# Exploring substitutions in a minibinder for dUTP diphosphatase

The target is dUTP diphosphatase from the Terrabacteria group.

Target sequence: MRKFEIVQAYKDYDVLAPRRATKHSAGYDLASVEDIVIKPGEIKMIPTGLKALIPDNEVLFIYPRSSLGLKKGLMMSNGVGVVDADYYNNENNEGHIMVPLYNFSKENASVEKGERVAQGVFVGFQKTIDDDPEHKQRLGGFGSSDKKVEKIKL

Starting binder: MTPQERADNERAIAGMKNVIEQHRVALRVHEAAYEAEGKAPRYNDVIAELREDIPEEEAYLRELEAL

In silico complex, binder last:
């Protein structure tokens, strides 16, 4: 099942539901939920107000809109984003999708509320033939009942 | 060119290189997914957009590098 949901912190904001640009597009436009100014050389985390429910065999792959580089001198500071199913409802930030933008220009850049800054695409992934996911805690004790949370950062 | 203008230009060059690489990675990821899903048409528009945008970004990078 694939679904975008509003995180609790932004429940009372005008969070835009992600939409595909066209009927046949794979990409969902992700928009800023706030007005944010990014000074030259500065990195700001752009809140989308959203989390994503992702099937176990897929990731949400996130990359910037091309106009940000050419028009505003902005790039994603940590490269492209990969959000996996374990990010949803994590204990630290509820799985909130944020887009880190670095201003490499010499002018202030504005990201306006409702401005689309990135695209998210659900893509399938493959596993190695001998796939064996690592647990966060050792299994040698009585930790087999312990819950692990893996986080993907953008 | 002044030292400040050179510094600004060098930052712009580095930034555009990163933007282009991010889009090249995105293109490769979507092309791989396209093939793995039996050439699913849902990838057509995003692949076409990236293939169109990357040359435009590369042209701007060349302009910056020529300064």
């Amino acid at each position: 099942m694939r679904k975008f949901e509003i995180v609790q912190a932004y429940k009372d904001y005008d969070v835009l539901a992600p939409r595909r640009a066209t009927k046949h597009s794979a990409g969902y436009d992700l928009a800023s939920v706030e007005d944010i100014v990014i000074k030259p050389g500065e990195i700001k985390m752009i809140p989308t107000g959203l989390k994503a429910l992702i099937p176990d065999n897929e990731v949400l792959f996130i990359y910037p809109r091309s106009s940000l580089g050419l028009k505003k001198g902005l790039m994603m500071s940590n490269g492209v984003g990969v959000v996996d199913a374990d990010y949803y409802n994590n204990e630290n930030n509820e799985g909130h999708i944020m887009v880190p933008l670095y201003n490499f220009s010499k002018e202030n850049a504005s990201v306006e509320k409702g401005e689309r800054v990135a695209q998210g695409v659900f893509v399938g992934f493959q596993k190695t033939i001998d796939d064996d996911p690592e647990h966060k805690q050792r299994l040698g004790g009585f930790g087999s009942s312990d819950k692990k949370v893996e986080k993907i950062k953008l | 060119m002044t030292p400040q203008e050179r510094a600004d230009n060098e930052r712009a060059i580095a930034g555009m290189k990163n933007v282009i690489e991010q889009h090249r990675v995105a293109l490769r990821v979507h092309e791989a997914a396209y093939e793995a899903e039996g050439k699913a048409p849902r990838y057509n528009d995003v692949i076409a957009e990236l293939r169109e945008d990357i040359p435009e970004e590369e042209a701007y990078l060349r302009e910056l590098e020529a300064l």

All structures and outcomes here are computed predictions, untested by experiment.

## Round 1: M16Y/H30D

Q: Binder Met16 rests on target Gly69 and Phe104, and binder His30 on target Phe61, Tyr63 and Val121. What does M16Y/H30D do?

A: It is predicted to be neutral, so the starting design remains the current lead. Tyr16 adds a hydrogen bond to the target's Gly69 backbone and reaches its Leu70, while Asp30 only grazes its hydrophobic neighbours. A gain may offset a loss.

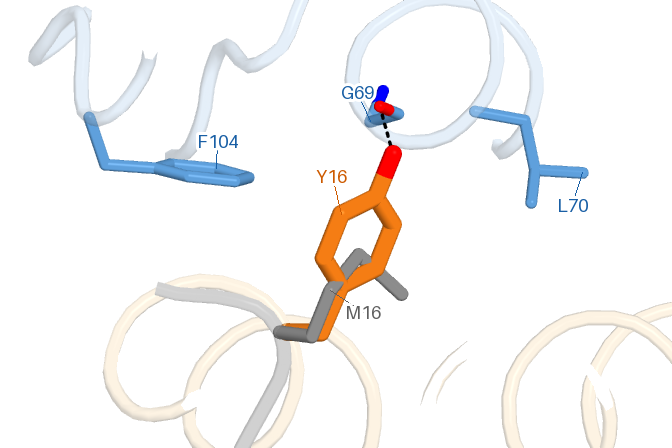
M16Y beside target Gly69, Leu70 and Phe104, with the old side chain gray, the new one orange and target residues blue. The close-ups each come from a single predicted structure, whose polar contacts are dashed; a bond that most other predictions lack is treated as absent in the text.

## Round 2: R11H/D53S

Q: Binder Arg11 hydrogen-bonds to the target backbone at Phe104 and Ser105, and binder Asp53 to target Ser66. How does R11H/D53S fare?

A: Predicted affinity falls. No reliable binding arrangement emerges, but the shorter side chains may fail to reach those partners.

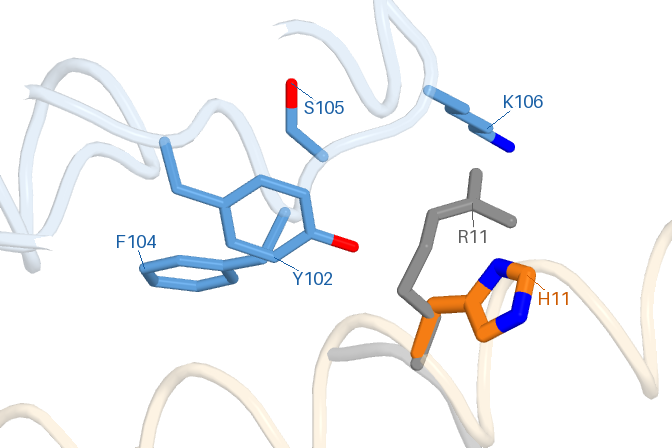
R11H with target Tyr102, Phe104, Ser105 and Lys106.

## Round 3: R11E/E49R

Q: Binder Arg11 also lies against target Phe104, while binder Glu49 skims target Gln119. What if R11E/E49R reverses both charges?

A: This is expected to hurt. The modelled placement is uncertain, though glutamate cannot donate the hydrogen bonds that arginine supplies.

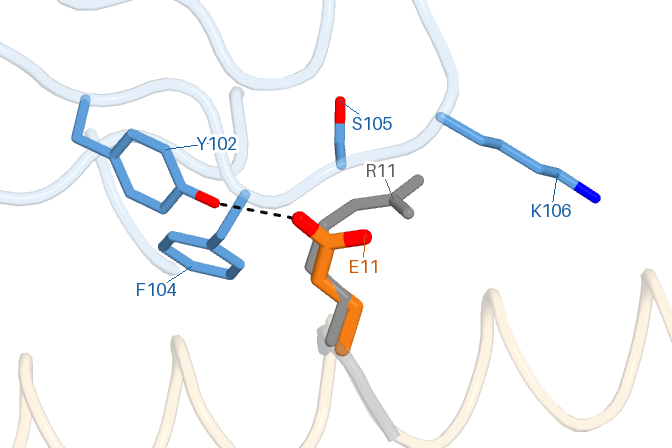
R11E near target Phe104, Ser105 and Lys106.

## Round 4: Q22H/E37S

Q: Binder Gln22 hydrogen-bonds to the target's Met76 backbone and touches its Gly79 and Val80; binder Glu37 grazes target Gly124. What follows from Q22H/E37S?

A: Predicted affinity falls sharply. With no dependable model of the complex, the cause is unclear; a rigid ring may fit poorly in glutamine's place.

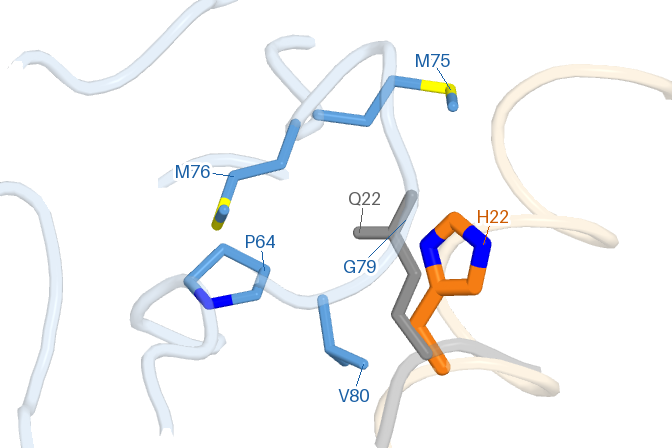
Q22H among target Met76, Gly79 and Val80.

## Round 5: A12Y/D45E

Q: Binder Ala12 hardly reaches target Phe104, and binder Asp45 hydrogen-bonds to target Thr22 and touches Ser25. What about A12Y/D45E?

A: The pair is predicted to be beneficial and gives a new current lead. Tyr12 lies against target Phe104 and Ser105, Glu45 shifts to target His24, and binder Val46 meets target Ala26. The ring plausibly buries more surface, but either substitution could be responsible.

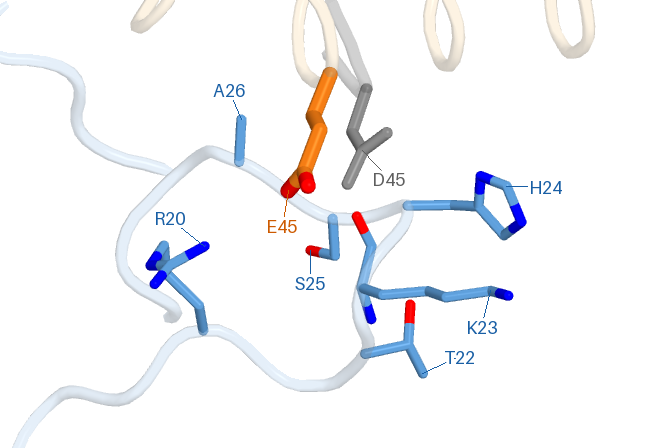
D45E near target Thr22, His24, Ser25 and Ala26.

## Round 6: H30I/Y60H

Q: Binder His30 sits on target Phe61, Tyr63 and Val121, and binder Tyr60 on target Leu70. How does H30I/Y60H compare?

A: Predicted affinity rises sharply, and both substitutions join the current lead. Ile30 contacts target Tyr63, His60 stays on target Leu70, and binder His23 settles against target Pro64. Isoleucine may suit the aromatic patch better than polar histidine, although the contacts neither explain so large a gain nor apportion it.

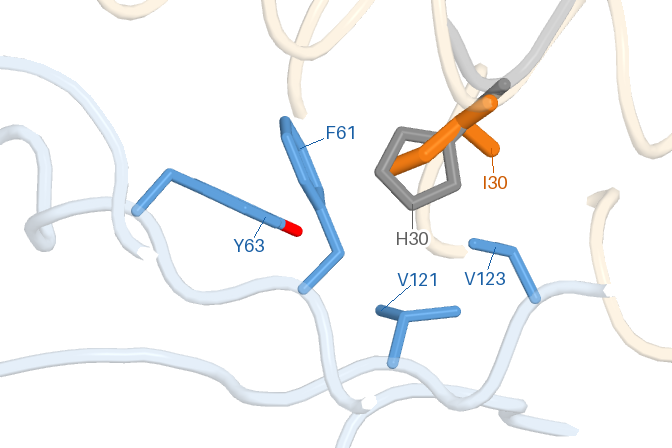
H30I with target Phe61, Tyr63, Val121 and Val123.

## Round 7: A26V/Y43N

Q: Binder Ala26 nestles against target Phe61 and Tyr63, while binder Tyr43 covers the target's own Ala26 and Val121. What does A26V/Y43N bring?

A: It is expected to hurt badly. Val26 trades target Phe61 for Val80, and Asn43 makes no lasting contact. Crowding at the first site or losing the ring at the second could explain it.

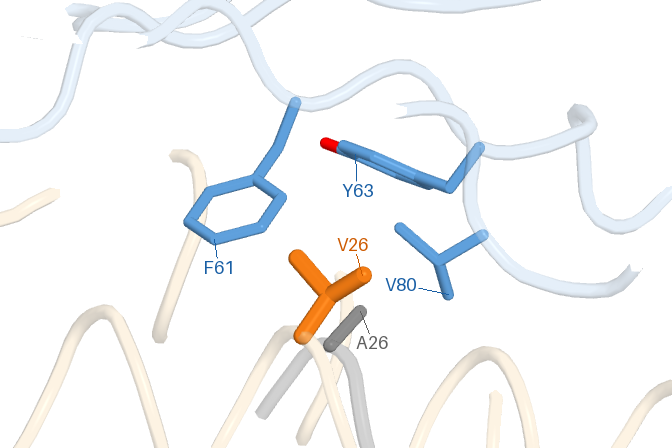
A26V beside target Phe61, Tyr63 and Val80.

## Round 8: R11V/R42W

Q: Binder Arg11 bonds to the target backbone at Phe104 and Ser105, and binder Arg42 does so at Ala26 and Phe122. What happens with R11V/R42W?

A: The change is predicted to be deleterious. Val11 merely brushes target Phe104; Trp42 keeps the backbone-to-backbone bond with target Ala26 but loses Phe122. The missing side-chain hydrogen bonds are a likely cause.

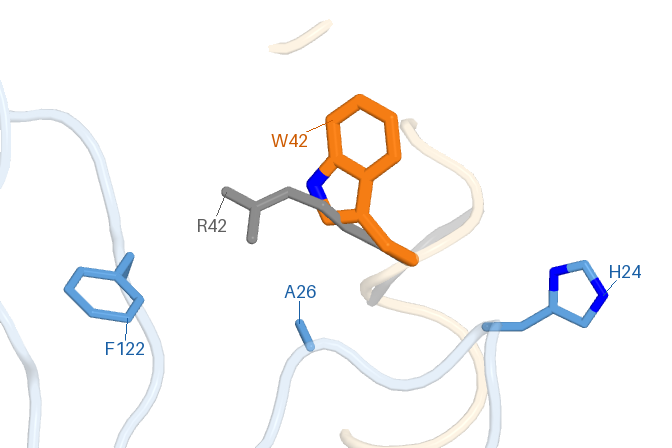
R42W with target His24, Ala26 and Phe122.

## Round 9: V29I/Y43F

Q: Binder Val29 touches target Phe61, and binder Tyr43 lies on target Ala26 and Val121. Does V29I/Y43F matter?

A: Predicted affinity holds about steady, and the current lead stays. Both replacements keep the same partners, suggesting that the tyrosine hydroxyl is dispensable.

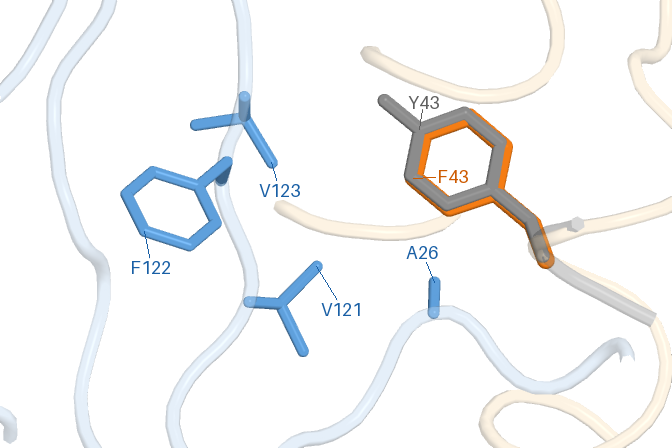
Y43F near target Ala26 and Val121.

## Round 10: V19S/E45N

Q: Binder Val19 contacts target Met75 and Phe104. In the current lead, Glu45 hydrogen-bonds to target Thr22 and rests against it and Ser25. What comes of V19S/E45N?

A: Predicted affinity falls. Ser19 scarcely reaches the target, and Asn45 retains only the hydrogen bond. Reduced packing at either site may be the cost.

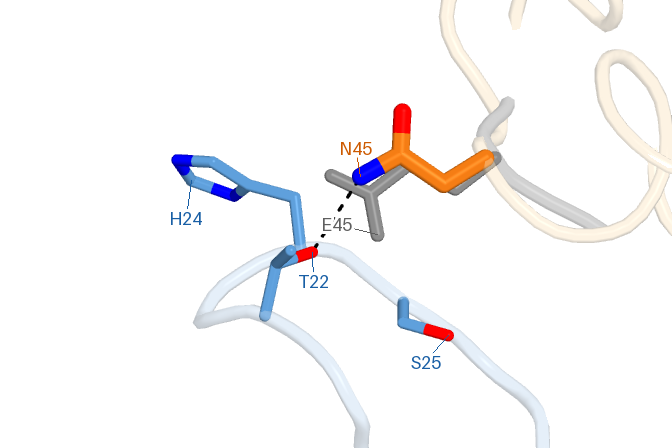
E45N beside target Thr22, His24 and Ser25.

## Round 11: A33M/Y43Q

Q: Binder Ala33 meets target Val123, and binder Tyr43 meets target Ala26 and Val121. How does A33M/Y43Q turn out?

A: It is predicted to be strongly deleterious. Met33 adds target Val121, but Gln43 finds no stable partner and binder Arg42 loses its hold on target Ala26 and Phe122. Together with the asparagine and phenylalanine variants, this suggests that position 43 needs a ring.

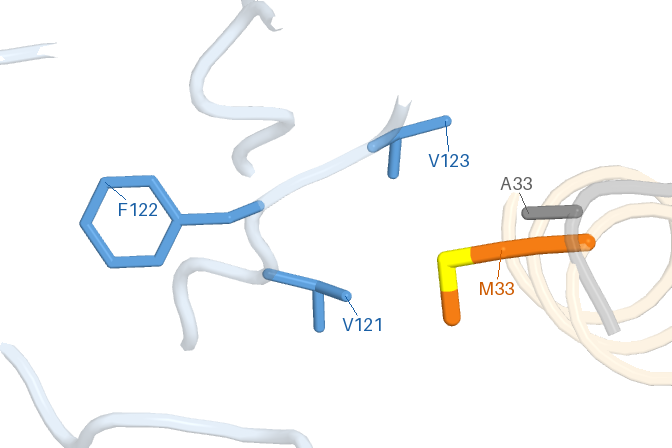
A33M with target Val121, Phe122 and Val123.

## Round 12: H23W/E37T

Q: Binder His23 hydrogen-bonds to the target's Pro64 backbone and touches its Ser66; binder Glu37 skims target Gly124. What is the effect of H23W/E37T?

A: Predicted affinity falls steeply. Trp23 keeps the bond and adds target Arg65, while Thr37 has no consistent contact. Elsewhere, binder Arg42 loses target Phe122 and binder Glu56 loses target Leu70, so the bulky indole may shift the binder.

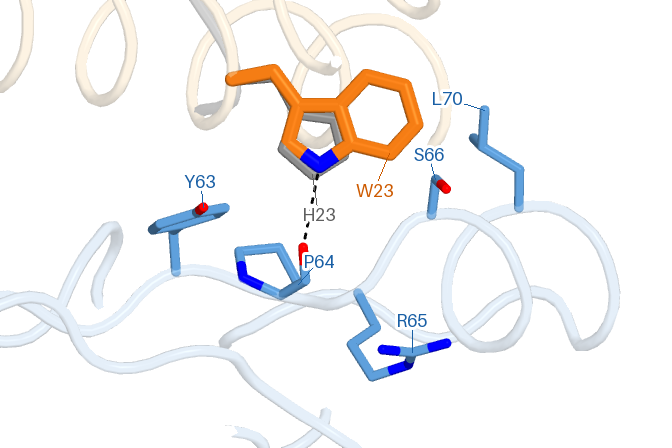
H23W among target Pro64, Arg65 and Ser66.

## Round 13: Y12L/D53S

Q: Binder Tyr12 rests on target Phe104 and Ser105, and binder Asp53 hydrogen-bonds to target Ser66. Where does Y12L/D53S lead?

A: The pair is expected to hurt. Leu12 keeps both partners, but Ser53 loses the hydrogen bond. That loss is a plausible cause, consistent with round 2, though D53S is never tested alone.

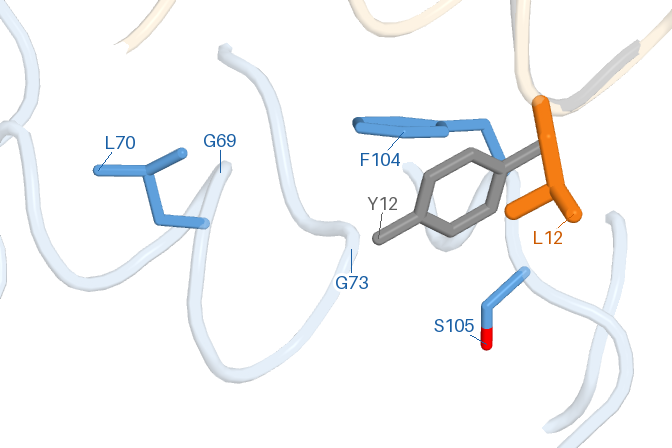
Y12L near target Phe104 and Ser105.

## Round 14: R11E/A26G

Q: Binder Arg11 engages the target backbone at Phe104 and Ser105, and binder Ala26 abuts target Phe61 and Tyr63. What does R11E/A26G do?

A: A large fall in affinity is predicted. Glu11 forms a hydrogen bond to target Tyr102 and a salt bridge with target Lys106, yet gives up the backbone bonds. Gly26 sheds most of its contact and may loosen the helix.

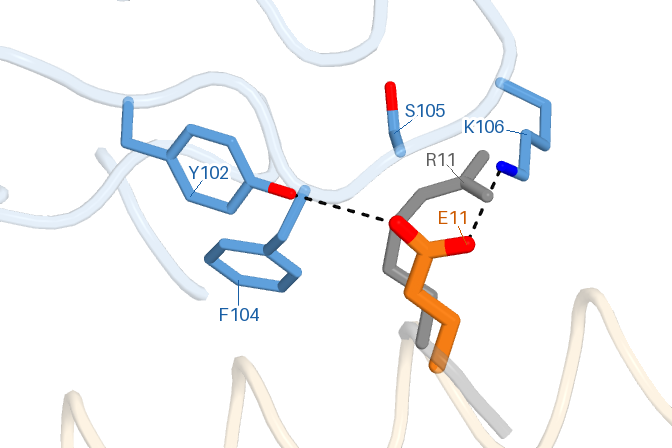
R11E with target Tyr102, Phe104, Ser105 and Lys106.

## Round 15: V19T/L50F

Q: Binder Val19 sits against target Met75 and Phe104, and binder Leu50 against target Tyr63. How does V19T/L50F fare?

A: This is expected to hurt considerably. Thr19 makes only glancing contacts, while Phe50 stays on target Tyr63. As with serine, a hydroxyl probably suits position 19 poorly, and phenylalanine may crowd its own site.

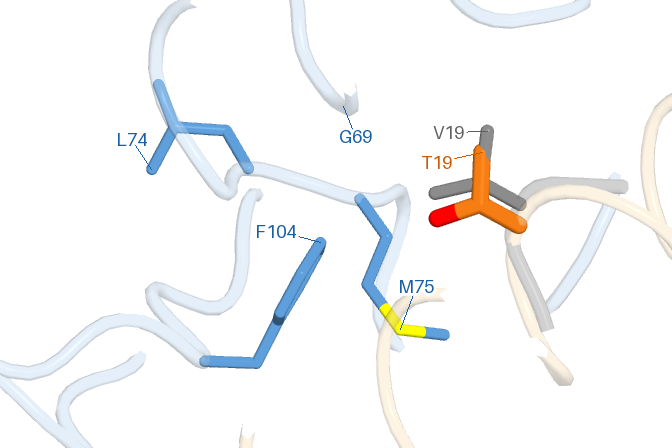
V19T among target Gly69, Leu74, Met75 and Phe104.

## Round 16: G15K/L50I

Q: Binder Gly15 lightly brushes target Met75 and Phe104, and binder Leu50 contacts target Tyr63. What about G15K/L50I?

A: The result is predicted to be highly deleterious. Ile50 keeps its partner, and Lys15 lies across target Met75, Tyr102 and Phe104. However, binder Arg11 loses target Phe104 and Ser105, suggesting that lysine displaces it.

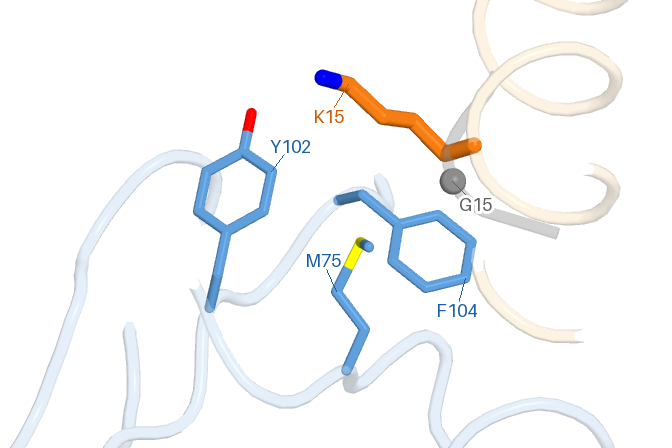
G15K beside target Met75, Tyr102 and Phe104.

## Round 17: N18M/E45Q

Q: Binder Asn18 touches target Met75, and binder Glu45 hydrogen-bonds to target Thr22. What happens with N18M/E45Q?

A: Predicted affinity falls. Met18 stays on target Met75, Gln45 remains in contact but lacks the hydrogen bond, and binder Arg11 no longer leans on target Phe104. An amide may be a poorer acceptor here than a carboxylate.

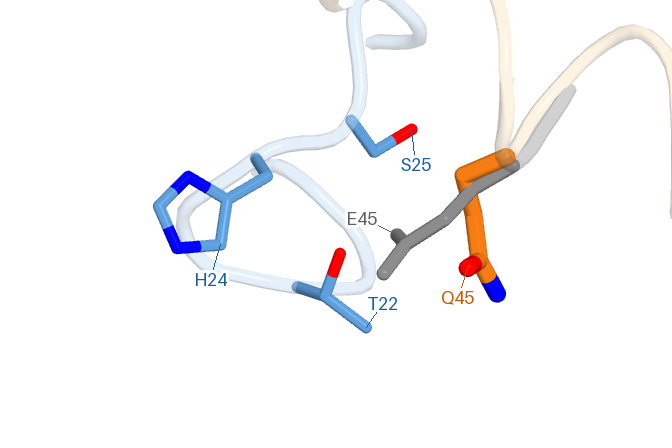
E45Q with target Thr22, His24 and Ser25.

## What this target wants from a binder

The best design carries A12Y/H30I/D45E/Y60H, from rounds 5 and 6. Its interface is confidently modelled, and its predicted affinity is far above the starting design's.

Final sequence: MTPQERADNERYIAGMKNVIEQHRVALRVIEAAYEAEGKAPRYNEVIAELREDIPEEEAHLRELEAL

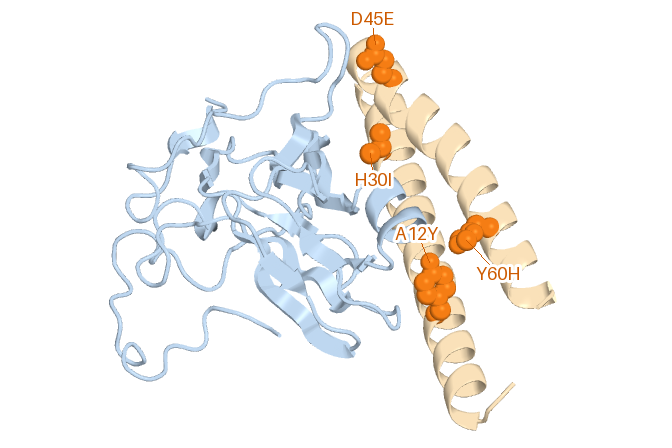
The final complex, with the target pale blue, the binder pale orange and the side chains changed from the start as orange spheres.

Because substitutions come in pairs, preferences at single positions are inferences. On the binder's first helix, the predictions favor nonpolar packing: Tyr12 and Val19 around target Phe104, and small Ala26 with aliphatic Val29 and Ile30 over target Phe61 and Tyr63. They also favor keeping binder Arg11, Gln22 and His23, which hydrogen-bond to the target backbone.

On the second helix, they favor Arg42 reaching the target's Phe122 backbone, an aromatic ring at 43 over target Ala26 and Val121, and Leu50 on target Tyr63. Acidic binder residues Glu45 and Asp53 suit target Thr22 and Ser66, and binder His60 fits against target Leu70.

The predictions disfavor added bulk at binder positions 15 and 23, valine or glycine at 26, hydroxyls at 19 and amides at 43. New contacts appear to be a poor trade when they cost the arginines their bonds to the target backbone.